The target is a DjlA N-terminal domain-containing protein from Pseudomonadota, and the sequence used here may be just one domain of it. Its site combines a short loop, neighbouring helices with exposed hydrophobic side chains, and an acidic patch. The binder is an antibody Fv, numbered sequentially along each chain. All structures and binding effects described here come from computation, and none has been measured.

Target sequence: MGEEVITLDTRLVMAASLIYMSSIDGTIAQQEWGQLKTVVGGDDDLLEAGLDYVRDTPLDKFLADAPALLNRDQRKCILLNVYDSLLSDGTIEPEEESLFDKFLEKFEFTRESIKNELDALFVKNNTKVIGI

Starting design: VH: QVQLVETGGGLVQPGGSLRLSCEASEITSGRPTETWVRQAPGKGLEWVSLITPVEIISLSDSLKGRFTVSRDNSKNTMNLEMNSLRAGDTAVYYCARNYIEIFTQMYVWGQGTTVTVSS VL: AIQLTQSPSSLSASVGDRVTITCQATHDSSFRLNWYQQKPGKAPKLLIYDANNLQTGVPSRFSGSGFGTTFTFTISSLQPEDIATYFCHQIYRRRWIFGPGTKVEIK

Co-folded model of the target and the binder:
Amino acid sequence: MGEEVITLDTRLVMAASLIYMSSIDGTIAQQEWGQLKTVVGGDDDLLEAGLDYVRDTPLDKFLADAPALLNRDQRKCILLNVYDSLLSDGTIEPEEESLFDKFLEKFEFTRESIKNELDALFVKNNTKVIGI
Amino acid sequence: QVQLVETGGGLVQPGGSLRLSCEASEITSGRPTETWVRQAPGKGLEWVSLITPVEIISLSDSLKGRFTVSRDNSKNTMNLEMNSLRAGDTAVYYCARNYIEIFTQMYVWGQGTTVTVSS
Amino acid sequence: AIQLTQSPSSLSASVGDRVTITCQATHDSSFRLNWYQQKPGKAPKLLIYDANNLQTGVPSRFSGSGFGTTFTFTISSLQPEDIATYFCHQIYRRRWIFGPGTKVEIK
Repeated sequence: MGEEVITLDTRLVMAASLIYMSSIDGTIAQQEWGQLKTVVGGDDDLLEAGLDYVRDTPLDKFLADAPALLNRDQRKCILLNVYDSLLSDGTIEPEEESLFDKFLEKFEFTRESIKNELDALFVKNNTKVIGI
Repeated sequence: QVQLVETGGGLVQPGGSLRLSCEASEITSGRPTETWVRQAPGKGLEWVSLITPVEIISLSDSLKGRFTVSRDNSKNTMNLEMNSLRAGDTAVYYCARNYIEIFTQMYVWGQGTTVTVSS
Repeated sequence: AIQLTQSPSSLSASVGDRVTITCQATHDSSFRLNWYQQKPGKAPKLLIYDANNLQTGVPSRFSGSGFGTTFTFTISSLQPEDIATYFCHQIYRRRWIFGPGTKVEIK
């Protein structure tokens, strides 16, 4: 009997990327799921497919397969959404930075090449300056 | 419903070694966070180790160098290798899994296996 | 050192009383604080996850609140079957930290 294989496509790369990064601490809190749902446009089916993919696929295989499905604008969009999710959790730890650097490397970006966008994300997430 | 069973506990002399195993009742395709937690007689819960869905391993600082943990996904098992055992390692050892689910959490605990370190 | 403290260490209350347990963390993990019930000879049982979410099958008299470093667990109307030790549990990065426990007894 053949196994059903979840075929990776551009939309699934976004969902899986967010889920891999969010699971680095071993749990995804309910509030984090709400944030991921917002990023995927409220598409619960895409989020479920993303989780199903992540359950069956080691991170290194995903990072090897995903870039070929994306043009450069799509790669940058995904990288920025992944980094935004890290900033929403507070201070980014060395292990999170290291995992993000793996994404950058496989997507053929450097921090320098995306610096302005990363700086903007830091400003966006620094809501303490408003008192929130 | 997934059930976890710990095996490998027993009586061991100080300085000895034991290998604990945690097996799940169902083969799943998921990558749960897998954890060892111990409880000495009459004491609280003490975290030992975990393995995350992205295969990052973390151990309690006091146990590094003596304990190691591994996961065999093909057998749906987690193992805790305990070396240089001391009286203070006497405890019930629980394995636990946290299955990441959309908008909820599923935590599963085993019943525990007893390790006694005594001359 | 990453630590949790719990207050009180033990309490005795009557059936129907409101019971409150406080957990204080040295390190902020936002919502990643759980509450467990443990009866003698049994594995811990998850009651509340991510600070304020009731686990499936857990009675609605149990609740949790808090964020960051200060968390509260409440039993709105204590029942005889609630005699147990209650632990808070923090997930900080890739570490699990348990509070020392609060023993709850019936007067």

At the start, heavy-chain CDR-H1 and CDR-H2 sit against the target's D25–A29 loop and nearby Y20, S23, I24 and R55. CDR-H3 reaches target W33, L47 and L51, while light-chain arginines meet target D25, E93 and E95. Each trial applies swaps to the template, the best design so far.

The first trial, light-chain D50F+R93N, is predicted to diminish binding sharply. In the template, light-chain D50 hydrogen-bonds to the backbone of target Q30, and light-chain R93 forms a salt bridge with target E93. Phenylalanine cannot make that hydrogen bond and asparagine has no charge, so either could be responsible. The variant has no reliable pose to inspect.

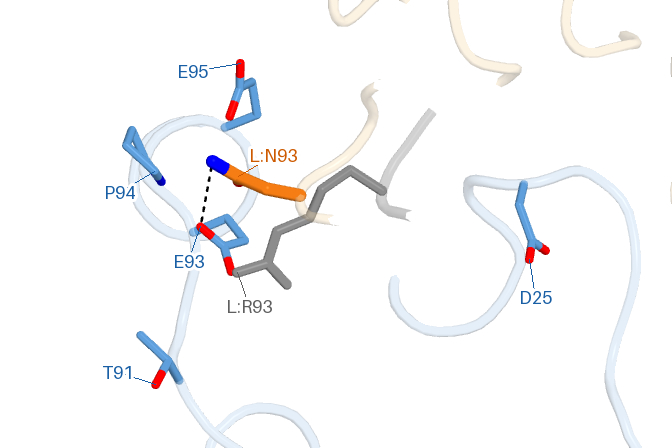
Light-chain R93N near target D25, E93 and E95, with the old side chain gray, the new one orange and target residues blue. These views use one predicted model apiece and draw its polar contacts as dashes; the text follows the consensus of the predictions, so the two can differ.

With heavy-chain T52I+V54I, predicted binding is much weaker, and the antibody cannot be placed with confidence. Heavy-chain T52 normally rests on target G26, and heavy-chain V54 on target Y20 and I24. Both swaps add a little bulk, which may be too much for a close fit.

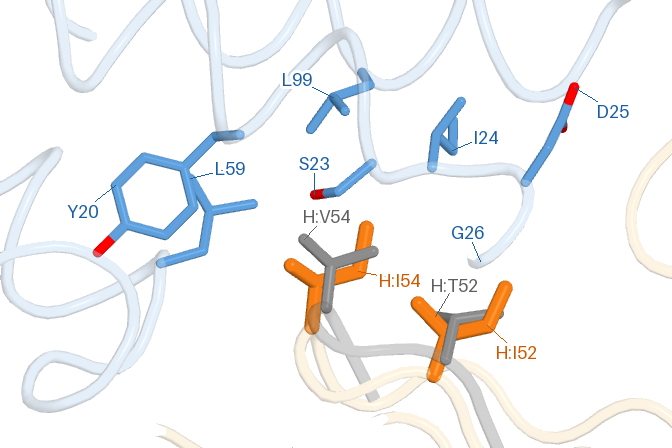
Heavy-chain T52I+V54I, laid onto the template's pose, beside target Y20, I24 and G26.

Light-chain N53F+R93W is predicted to be damaging. At light-chain 53, a hydrogen bond to target Q30 gives way to simple packing. Light-chain W93 lies against target D25, E93 and E96 and hydrogen-bonds to E93, but the salt bridge is gone. A neutral ring is probably a poorer partner than arginine for this acidic patch, though some heavy-chain contacts also slip away.

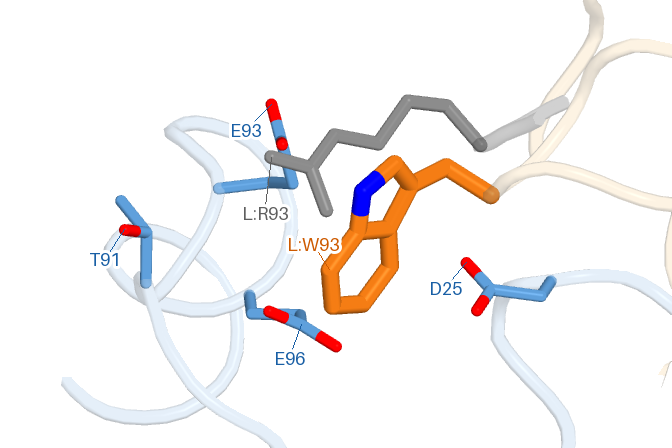
Light-chain R93W among target D25, E93 and E96.

Heavy-chain S29R+F103Y is predicted to boost binding, and becomes the template. Heavy-chain Y103 keeps the aromatic contact with target W33, touches target Q30, and adds a hydrogen bond to target D44, as tyrosine's hydroxyl allows. Heavy-chain R29 gives up serine's bond to target D56 and sits near the like charge of target R55. The tyrosine looks the likelier benefit, but the swaps are not tested apart.

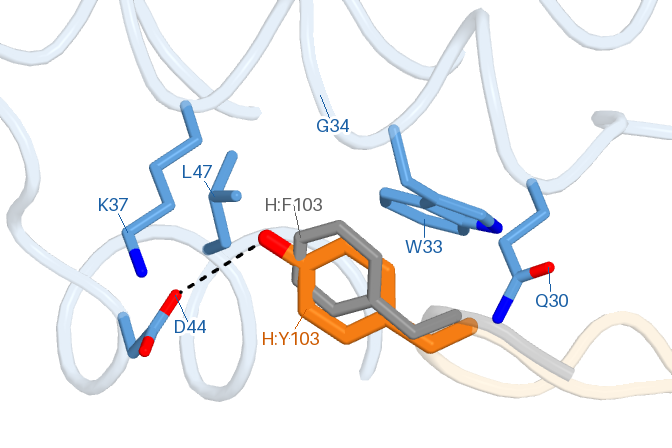
Heavy-chain F103Y with target Q30, W33 and D44.

For heavy-chain P32H+N98L+Y99I+Q105N, predicted binding is stronger, and all four swaps carry forward. Heavy-chain H32 leans on target R55, where proline had no steady contact, and heavy-chain I99 grazes it. Neighbouring heavy-chain R31 gains a backbone hydrogen bond to the same residue. Heavy-chain 98 and 105 give up bonds to the backbone of target G26 and I28; the leucine now packs against target T27 and the asparagine hydrogen-bonds to it. A closer hold on target R55 may outweigh those losses.

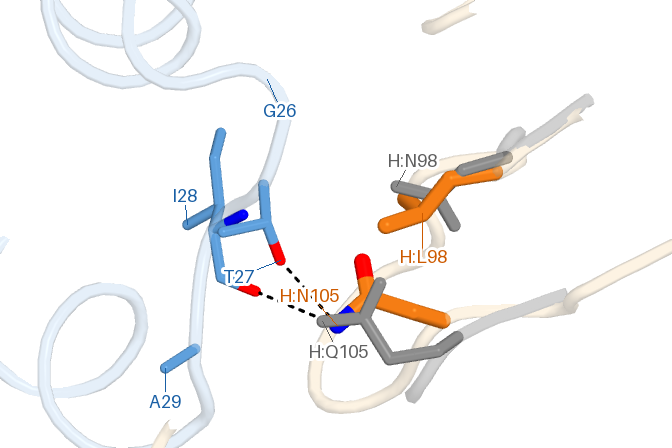
Heavy-chain N98L+Q105N along target G26, T27 and I28.

Heavy-chain T33I+L98N is predicted to be severely damaging, leaving no trustworthy pose. Heavy-chain T33 touches target G26 and hydrogen-bonds to its backbone, a bond isoleucine's side chain cannot make. The other swap removes the leucine lying on target T27, but restores an asparagine that earlier templates accommodated, so suspicion falls more on position 33.

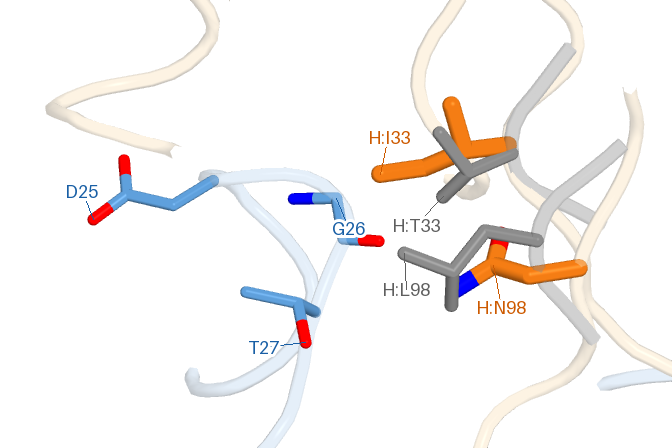
Heavy-chain T33I+L98N, laid onto the template's pose, at target D25, G26 and T27.

Heavy-chain T33M+I100Q leaves predicted binding far weaker, again without a dependable pose. Methionine also lacks the hydroxyl that suits the backbone of target G26. Heavy-chain I100 nestles among target T27, I28, W33 and L51, a largely hydrophobic setting that probably suits polar glutamine less well.

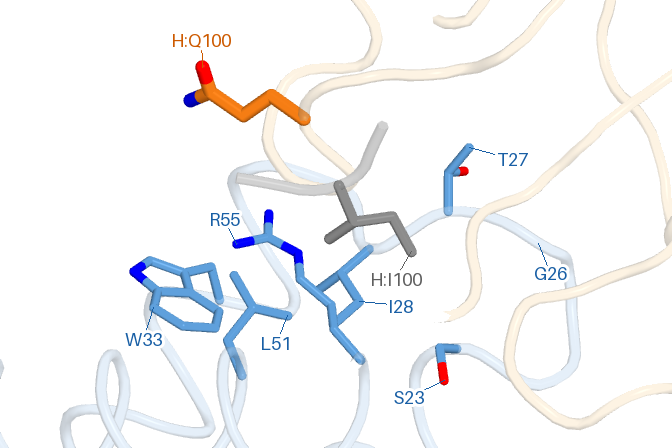
Heavy-chain I100Q beside target I28, W33 and L51.

Heavy-chain T33Q+I100W is predicted to diminish binding greatly. Heavy-chain Q33 still touches target G26 but makes no hydrogen bond, suggesting that polarity is not enough without threonine's short reach. Heavy-chain W100 keeps the backbone bond to target R55 and contacts target S23, I28 and L51, but no longer T27 or W33. CDR-H2 also loses contacts with target S23 and I24, as though the larger side chains displace it.

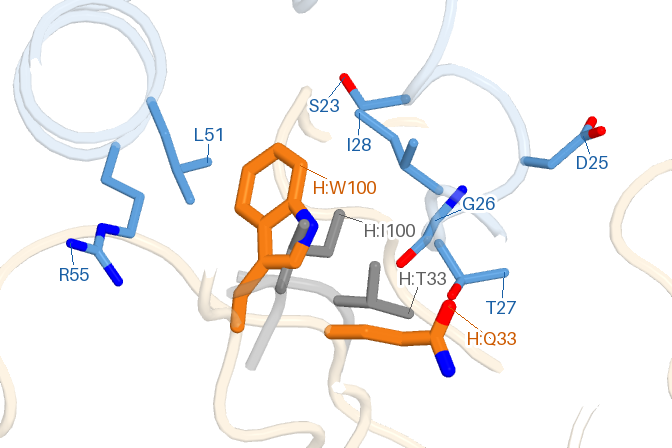
Heavy-chain T33Q+I100W with target S23, G26, I28 and L51.

The set heavy-chain H32Q+P53S+I100S+I102W is predicted to be highly damaging, and yields no reliable pose. It replaces residues resting on target R55 (heavy-chain H32) and S23 (heavy-chain P53), along with both isoleucines covering target W33 and L51. Serine may leave a gap and tryptophan may crowd its neighbours, but no single swap can be blamed.

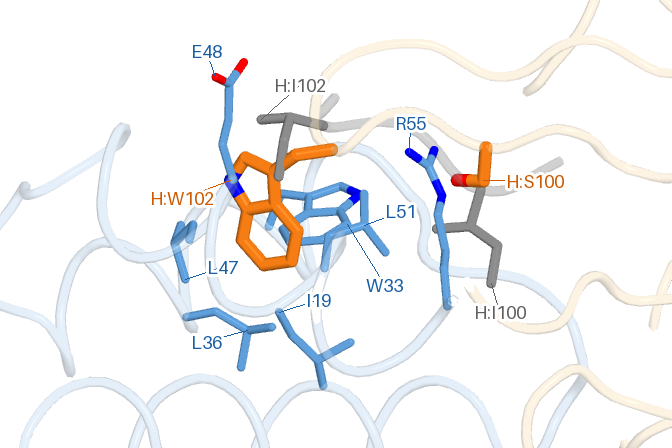
Heavy-chain I100S+I102W, laid onto the template's pose, near target W33, L47 and L51.

Heavy-chain E101R with light-chain F31E is predicted to be advantageous, and the pair joins the template. Heavy-chain 101 keeps its backbone hydrogen bond to target W33 but loses its salt bridge with target R55. Light-chain E31 only skims target A29, Q30 and Q31, where phenylalanine packed against Q31. These contacts do not explain the gain.

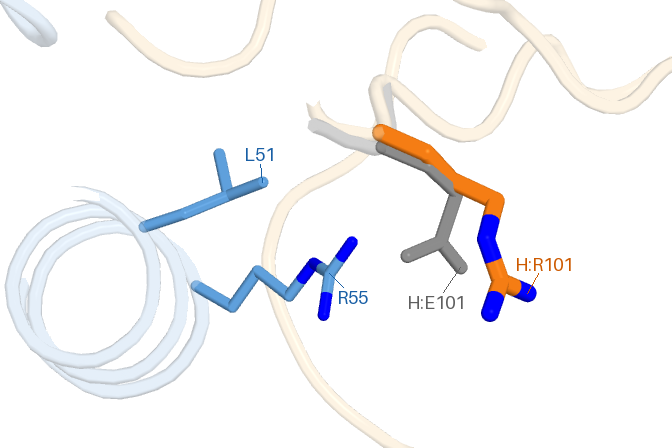
Heavy-chain E101R near target L51 and R55.

With heavy-chain I99Y+R101K and light-chain S29V+E31F, predicted binding is weaker. Heavy-chain K101 retains the backbone bond to target W33, and light-chain F31 returns to target Q31. Neither heavy-chain Y99 nor light-chain V29 makes steady contact. The light chain regains bonds to target Q30, but heavy-chain H32 leaves target R55 and heavy-chain Y103 loses a backbone bond to target Q30, which may matter more.

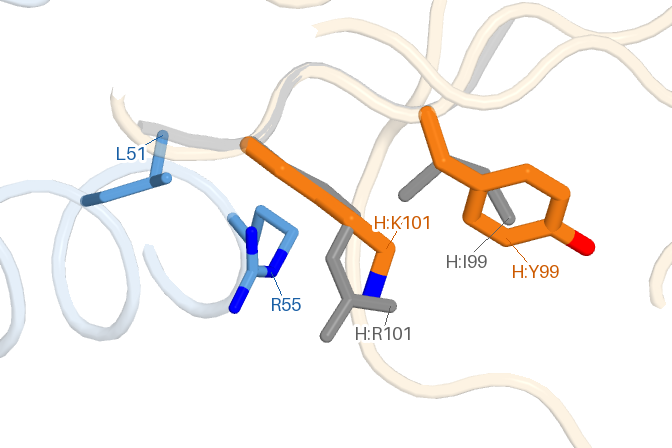
Heavy-chain I99Y+R101K beside target L51 and R55.

Light-chain E31D+N53G is predicted to be tolerated, with little change, and the template stays. The aspartate brushes target A29 and Q30 much as glutamate did. Light-chain 53 has no steady contact in this template or the variant, so there is apparently little to lose.

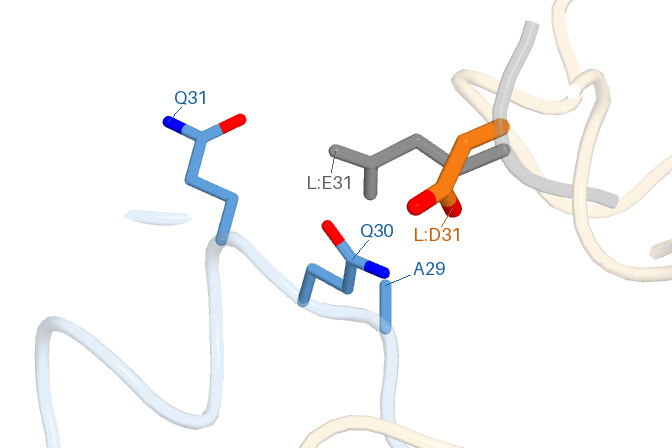
Light-chain E31D next to target A29, Q30 and Q31.

Heavy-chain T52Y+I102K is predicted to diminish binding drastically, and no convincing pose emerges. Tyrosine puts a large ring where heavy-chain T52 lies close to target G26. Lysine brings a charge to where heavy-chain I102 packs against target W33, L47 and E48. Crowding, a buried charge or both could be at work.

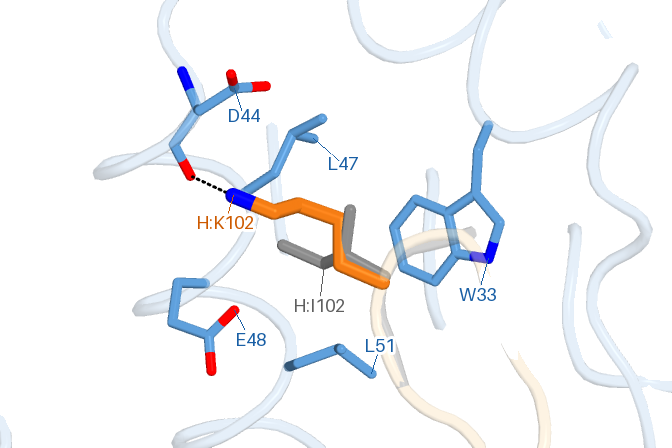
Heavy-chain I102K among target W33, L47 and E48.

For heavy-chain L98Y+I100Q+I102R+Y103E, predicted binding is weaker. Heavy-chain Y98 gains a bond to the backbone of target I28, and heavy-chain R102 forms salt bridges with target D45 and E48 while leaving L47. Heavy-chain Q100 loses touch with target T27 and I28, and heavy-chain E103 brings a like charge close to target D44. The new polar contacts apparently fail to cover these costs. Since I100Q keeps a pose here, T33M may have contributed to the larger loss when those two were paired.

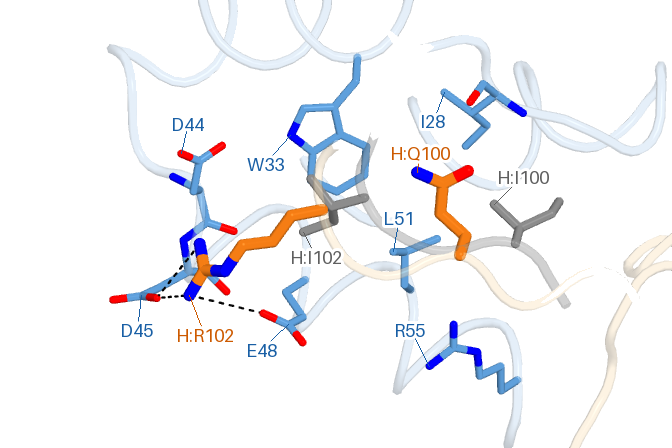
Heavy-chain I100Q+I102R with target W33, D45, E48 and L51.

Heavy-chain I99W with light-chain R93D is predicted to be very damaging. The tryptophan packs against target R55, which isoleucine only grazed. Light-chain D93, however, loses the salt bridge and all steady contact with the target. Repulsion from target E93 and its acidic neighbours is a plausible cause, although the tryptophan may share the blame.

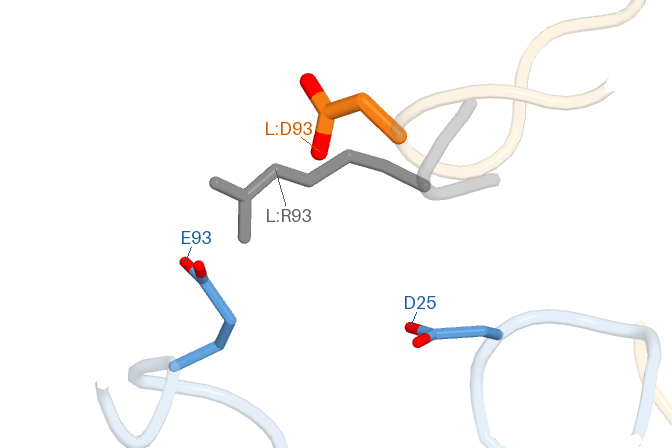
Light-chain R93D near target D25 and E93.

Heavy-chain N105L with light-chain E31L leaves predicted binding about the same, and is not carried forward. Heavy-chain 105 exchanges its hydrogen bond to target T27 for packing, which threonine's methyl group can support. Light-chain L31 makes no steady contact, while heavy-chain Y103 gains hydrogen bonds to target K37 and D44. The changes may roughly cancel.

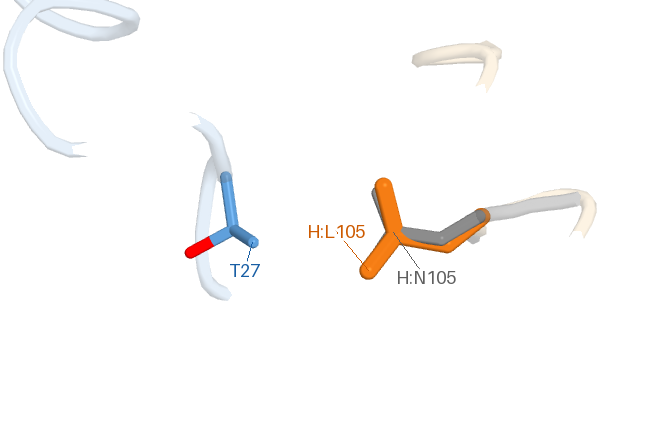
Heavy-chain N105L against target T27.

The best design overall carries heavy-chain S29R+P32H+N98L+Y99I+E101R+F103Y+Q105N and light-chain F31E. Its predicted binding is much stronger than that of the starting design, and its interface is modelled with confidence.

Final design: VH: QVQLVETGGGLVQPGGSLRLSCEASEITRGRHTETWVRQAPGKGLEWVSLITPVEIISLSDSLKGRFTVSRDNSKNTMNLEMNSLRAGDTAVYYCARLIIRIYTNMYVWGQGTTVTVSS VL: AIQLTQSPSSLSASVGDRVTITCQATHDSSERLNWYQQKPGKAPKLLIYDANNLQTGVPSRFSGSGFGTTFTFTISSLQPEDIATYFCHQIYRRRWIFGPGTKVEIK

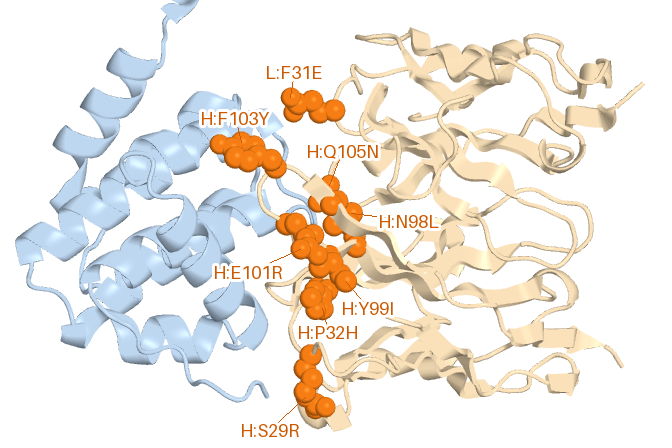
The whole final complex, with the target pale blue, the binder pale orange and side chains that differ from the start as orange spheres.

Because the swaps came in groups, the lessons for individual positions are inferences. At the target's loop, the predictions favor small side chains: threonine at heavy-chain 33 to hydrogen-bond to the backbone of target G26, with compact heavy-chain T52, P53 and V54 covering target G26, S23, Y20 and I24. Over target I28, W33, L47 and L51, they favor medium-sized hydrophobic residues, namely isoleucine at heavy-chain 100 and 102, with tyrosine at heavy-chain 103 beside them.

The favored design also holds target R55 through heavy-chain R31, H32 and the backbone of I100, and meets the acidic target D25, E93 and E95 with arginines at light-chain 93 and 94. Heavy-chain 105 appears to accept either polar or hydrophobic contact with target T27, and light-chain 31 and 53 seem permissive in the final setting.

The predictions argue against extra bulk at heavy-chain 33 and 52, and against polar, charged or oversized replacements at heavy-chain 100 and 102. They also disfavor an acid facing target D44 and any loss of the positive charge facing target E93.